Q: What surface of the phosphohistidine phosphatase SixA, from unclassified Candidatus Omnitrophota, does this nanobody cover?

Target: MKLYLMRHGDAVGPHEDPDRSLSAQGKLDVGKIAQFLKRARVQASEIFHSDKKRAKETAILVKSLINLPAKLTQRDCLGPDDPIDMIFNELTDRQEDLLIVGHLPFLPRLISKLVVGEEDKHVISLGTGTVVAMYRDASRHWQIVWVVSPELA

Starting nanobody: QVQLVESGGGLVQAGGSLRLSCAASRRIFIIYYMAWFRQAPGKEREFVAKINWAEDDATYGDSVKGRFTISRDKGKNTVYLQMDSLKPEDTAVYYCAAATSYSPSTEESAYAYWGQGTQVTVSS

Computed backbone of the complex, before any changes:
Amino acid sequence: MKLYLMRHGDAVGPHEDPDRSLSAQGKLDVGKIAQFLKRARVQASEIFHSDKKRAKETAILVKSLINLPAKLTQRDCLGPDDPIDMIFNELTDRQEDLLIVGHLPFLPRLISKLVVGEEDKHVISLGTGTVVAMYRDASRHWQIVWVVSPELA
Amino acid sequence: QVQLVESGGGLVQAGGSLRLSCAASRRIFIIYYMAWFRQAPGKEREFVAKINWAEDDATYGDSVKGRFTISRDKGKNTVYLQMDSLKPEDTAVYYCAAATSYSPSTEESAYAYWGQGTQVTVSS
């Protein structure tokens, strides 16, 4: 099973927009990453995103720019500070490939749990717009396949 | 080693405003949360506000919600506390704190680094 974890694009500050929409730079970065995902032929049956506007806008842009026929699903359990347990347990037996658009520190906590078995290991650094590709093998071991930031795309 | 330096405290009349600043001396560490706590005379230290440094998301204690605003400036390694509609009950020493773990907490035990504090006095 293939899992793609993406941190949302750069967002404007809450004083500029209380809803924290994507910045102009955030949209450009998501565009760069979408071009990479298209070249890499990334596929997923579903895109989860948090209820935060910056995550929703990122998910919509990625789906549109790579013509991904994935269903967009908002999840209430993907906030920056939310427990990872619901998603971690769901991923244990999920068969369909998935893209998740989320936040810090949620995504690094999830990655640490999947790879090392503990949430608190600082194993990865994620800038905005960065995508982590992961694979669950037949033995249910999770591996990181690649990490690509917008500036590398 | 991270050092936190608060400034902006003082004496203000009830209904007034103050802005506190807390500068971090070094940013080569990953700081996940910065927070403000306060301690009134004869009372335990109380959570005021925290900010998720990377996400710019704020959480507030119930007694200050709607009156206080936490913000940050990444370029200056600084967190701010804008305090509006001040009350005599807000009189306290205000402390800046930093957490370098993933744990999102309002408990003071979650914070490894502390400033020396700045006095805020609200007169009636």

A: It covers a basic pocket lined by target R7, H8, R20, R54 and H103, and a neighboring surface including D81, P105 and H122. Numbering is sequential along each chain, not by an antibody scheme. All structures and outcomes come from computed predictions, not measurements.

Q: What do the nanobody mutations I30R and K50R do?

A: I30 has no steady contact, and K50 grazes target D81. Predicted affinity rises, making this variant the running best. R50 forms a salt bridge with D81, plausibly helping, while R30 only brushes target H122.

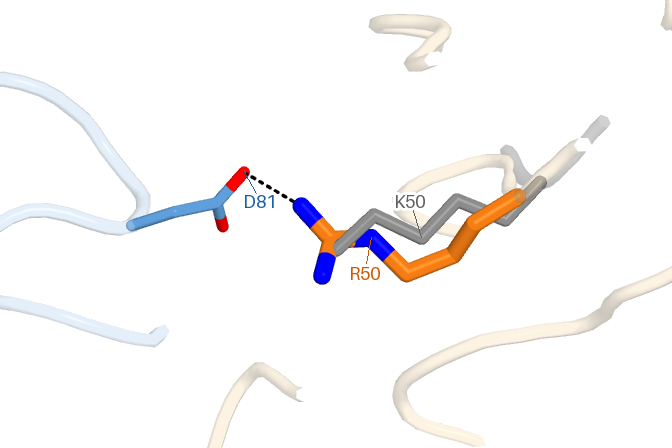
K50R beside target D81, with the old side chain gray, the new one orange and the target blue. The close-ups each come from a single predicted structure, whose polar contacts are dashed; the text follows the consensus of the predictions, so the two can differ.

Q: What about adding Y32L and N52R?

A: Y32 rests against target H122 and hydrogen-bonds to it; N52 hydrogen-bonds to target D81 and the L104 backbone. Predicted affinity falls sharply. No reliable pose emerges, but arginine may be too long for position 52.

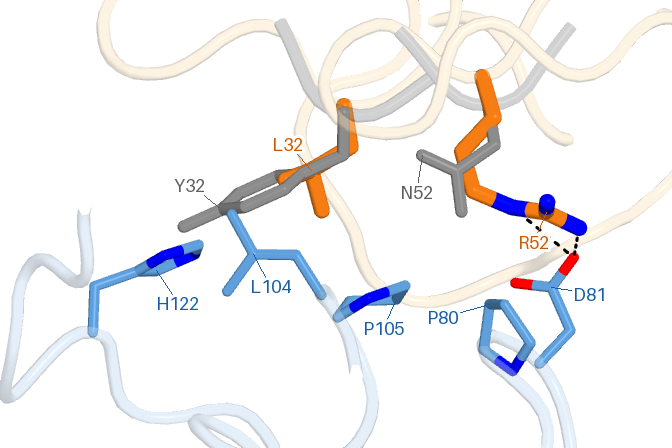
N52R and Y32L with target P80, D81, L104, P105 and H122.

Q: And Y32F with N52E?

A: The same contacts are at stake, and the pair is computed to be strongly unfavorable. Its placement is uncertain, though glutamate might repel target D81.

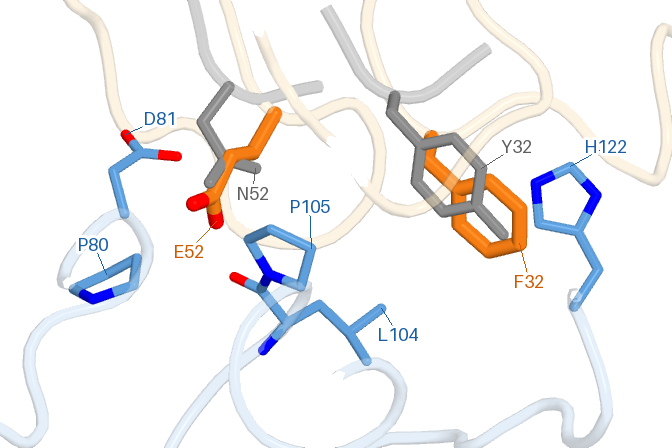
N52E and Y32F with target P80, D81, L104, P105 and H122.

Q: How do R30L and Y102A fare?

A: R30 brushes target H122, while Y102 lies across target P105, P108, R109, D120 and H122. Predicted affinity is lower. L30 settles against H122, but A102 loses P108 and H122, and binder Y32 loses its hydrogen bond. Alanine probably covers too little surface.

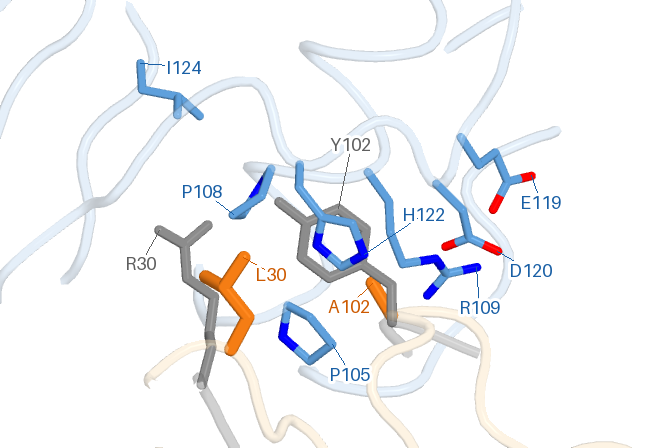
Y102A and R30L with target P105, P108, R109, D120 and H122.

Q: What happens with E55D and S101Y?

A: E55 forms salt bridges with target R7 and R54 and hydrogen bonds with H8 and H103; S101 skims target D120. Predicted affinity falls steeply, with no dependable pose. Aspartate may be too short for the pocket, though the tyrosine could also interfere.

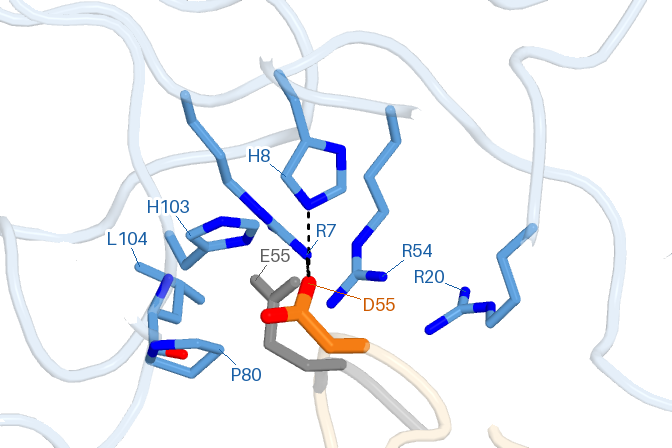
E55D among target R7, H8, R20, R54 and H103.

Q: And Y33W with Y102H?

A: Y33 hydrogen-bonds to target D81 and touches P105; Y102 covers the patch around target P108. The variant is computed to be unfavorable. H102 gains hydrogen bonds to target H122 and the E119 backbone, but neither W33 nor binder N52 hydrogen-bonds to D81, which may outweigh those gains.

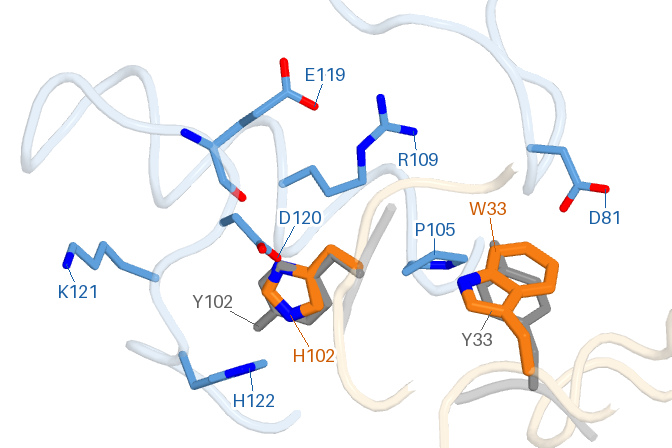
Y102H and Y33W with target D81, P105, E119 and H122.

Q: What about N52D and Y102I?

A: N52 links target D81 and L104, and Y102 spans the target's P108 patch. Predicted affinity is much lower. The pose is unresolved, so repulsion between the new aspartate and D81 is only a possibility.

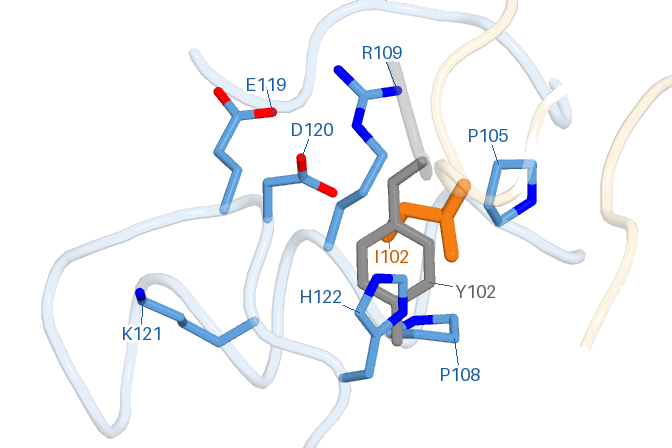
Y102I laid onto the earlier design's pose, with target P105, P108, R109 and H122.

Q: How about Y33F and P104F?

A: Both original residues lean on target D81, and Y33 also hydrogen-bonds to it. Predicted affinity falls. F104 reaches target R109, but F33 loses the hydrogen bond and target P105, and binder Y102 loses target P108. This suggests the hydroxyl at 33 matters.

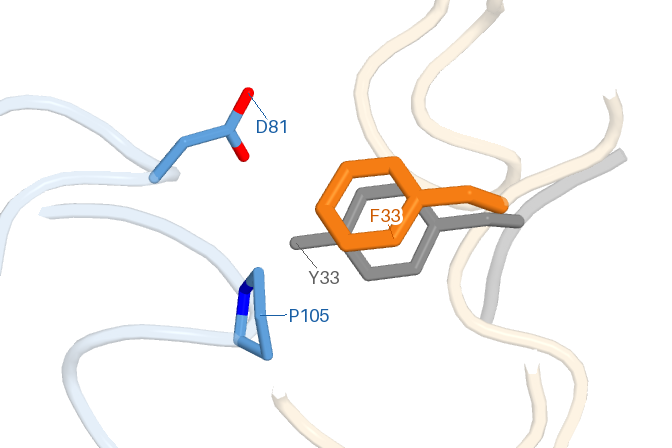
Y33F beside target D81 and P105.

Q: What do N52K and S101Q do?

A: N52 bonds to target D81 and L104, while S101 hardly meets target D120. Together they are computed to be highly unfavorable, without a trustworthy pose. Variants with either charge at 52 fare poorly, hinting that size and bonding geometry matter there.

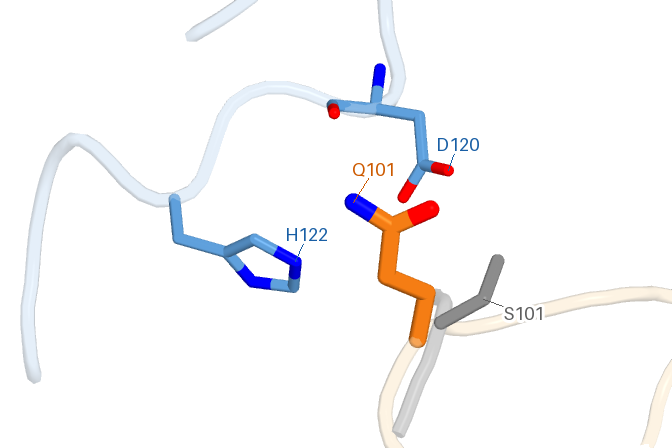
S101Q laid onto the earlier design's pose, with target D120 and H122.

Q: And R30V with E55D?

A: R30 grazes target H122, and E55 occupies the basic pocket. Predicted affinity is far lower. V30 has no steady partner. D55 keeps hydrogen bonds to target H8 and R20 but forms no salt bridges, and binder D57 loses its bridge to R20. The shorter acid apparently carries the charge without the reach.

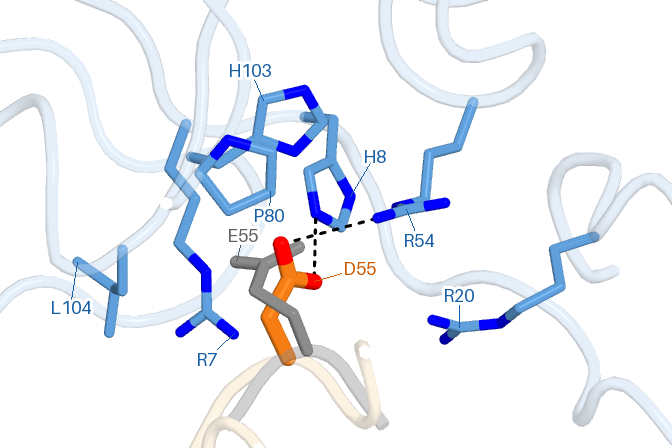
E55D with target R7, H8, R20, R54 and H103.

Q: What of E55Y and T100H?

A: E55 pairs with target R7 and R54; T100 lightly touches target H122. Predicted affinity falls greatly. No pose is reliable, but a bulky, neutral ring probably suits the charged pocket poorly.

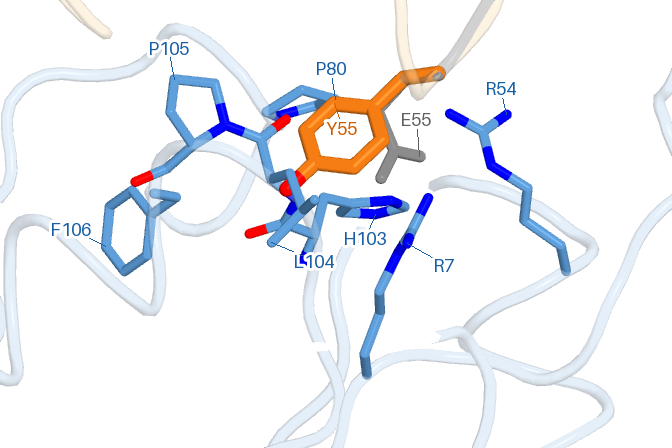
E55Y laid onto the earlier design's pose, with target R7, R54, P80 and H103.

Q: How do A54P and Y102M fare?

A: A54 sits against target L104, its backbone hydrogen-bonding to target R7, and Y102 covers the target's P108 patch. Predicted affinity is higher, and both mutations join the running best. P54 keeps alanine's contacts and M102 most of tyrosine's, while binder Y32 loses its bond to target H122. The contacts don't explain the gain; proline may stiffen the loop carrying E55.

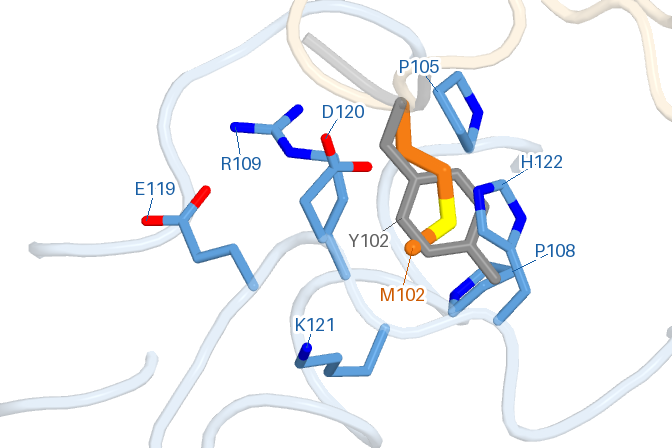
Y102M with target P105, P108, R109, D120 and H122.

Q: What about Y32N and R50D?

A: Y32 now rests on target P105 and H122, and R50 pairs with target D81. This is computed to be unfavorable. N32 only skims its neighbors and D50 has no steady contact, although binder M102 gains H122. Losing the salt bridge is a likely cost.

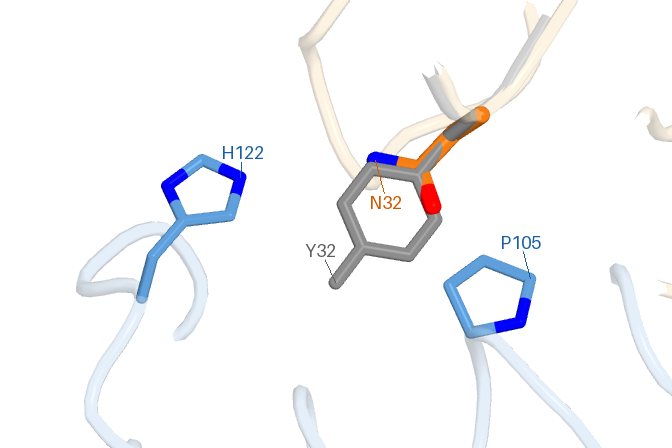
Y32N beside target P105 and H122.

Q: And Y32V with A99K?

A: Y32 contacts target P105 and H122, while A99 has no steady partner. Predicted affinity rises, so this becomes the running best. V32 keeps P105, and K99 makes no steady contact. Binder R30 and M102 now nestle against H122, although binder S101 loses a hydrogen bond to target D120. The smaller valine may make room for them, but neither mutation is isolated.

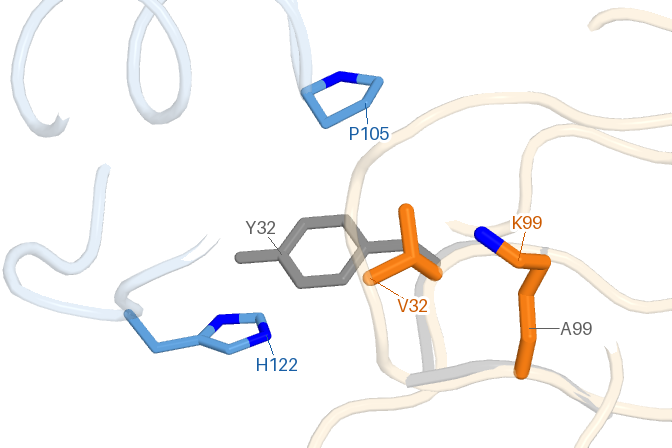
Y32V and A99K with target P105 and H122.

Q: What happens with N52H and P54A?

A: N52 bonds to target D81 and L104; P54 contacts target R7 and L104. Predicted affinity is much lower. A54 keeps proline's contacts. H52 still bonds to D81 and touches target P80 but loses the L104 backbone, while binder Y33 and D56 lose packing. The ring probably crowds its neighbors.

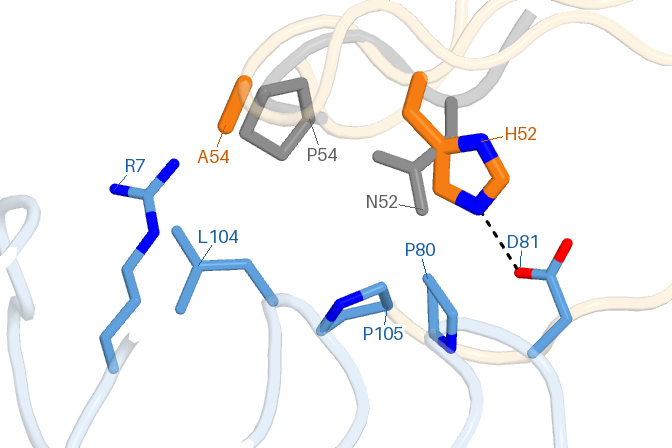
N52H and P54A with target R7, P80, D81, L104 and P105.

Q: How about D56E and D57I?

A: D56 lies against target P14, and D57 forms salt bridges with target R20 and R54. The pair is computed to be strongly unfavorable. E56 makes only glancing contacts, I57 meets target P80, and binder P54 loses its bond to target R7. The missing salt bridges are the likeliest cause.

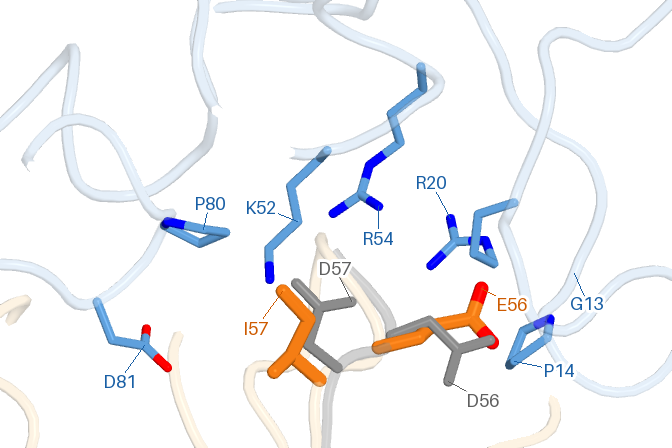
D57I and D56E with target P14, R20, R54 and P80.

Q: And D56P with S101G?

A: D56 touches target P14, and S101 grazes target D120. Predicted affinity falls. G101 still grazes D120, while P56 shifts to target R20. Binder R30, P54 and E55 lose hydrogen bonds involving backbone atoms, suggesting that proline here distorts the pocket-binding loop.

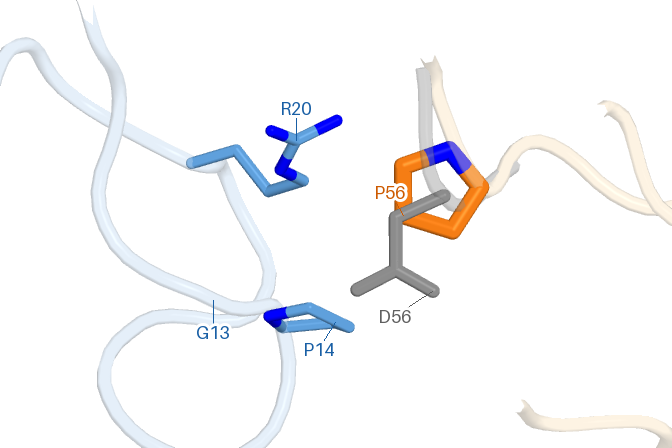
D56P beside target G13, P14 and R20.

Q: Which design is best overall?

A: The one carrying I30R, Y32V, K50R, A54P, A99K and Y102M. Its predicted affinity is far higher than the starting nanobody's, and its interface is confidently modelled.

Final sequence: QVQLVESGGGLVQAGGSLRLSCAASRRIFRIVYMAWFRQAPGKEREFVARINWPEDDATYGDSVKGRFTISRDKGKNTVYLQMDSLKPEDTAVYYCAAKTSMSPSTEESAYAYWGQGTQVTVSS

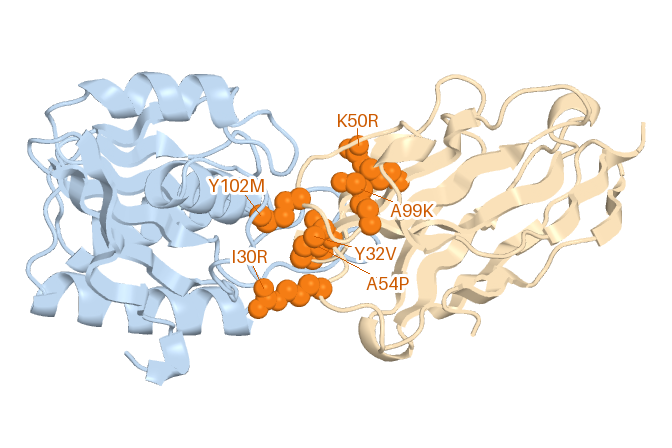
The whole final complex, with the target pale blue, the binder pale orange and side chains that differ from the start as orange spheres.

Q: What does this target want from a binder?

A: The predictions favor acids facing the basic pocket: a glutamate at binder position 55, long enough to reach target R7 and R54, and an aspartate at 57 for target R20 and R54. Around target D81, they favor arginine at 50, tyrosine's hydroxyl at 33 and a compact, neutral asparagine at 52. Methionine at 102 and valine at 32 suit the surface around target P105, and proline fits at 54.

Because the mutations come in pairs, individual effects remain inferences. Still, the predictions argue against shortening or neutralizing E55, removing the acid at 57, putting charge or bulk at 52, reversing the charge at 50, trimming 102 to alanine or placing proline at 56.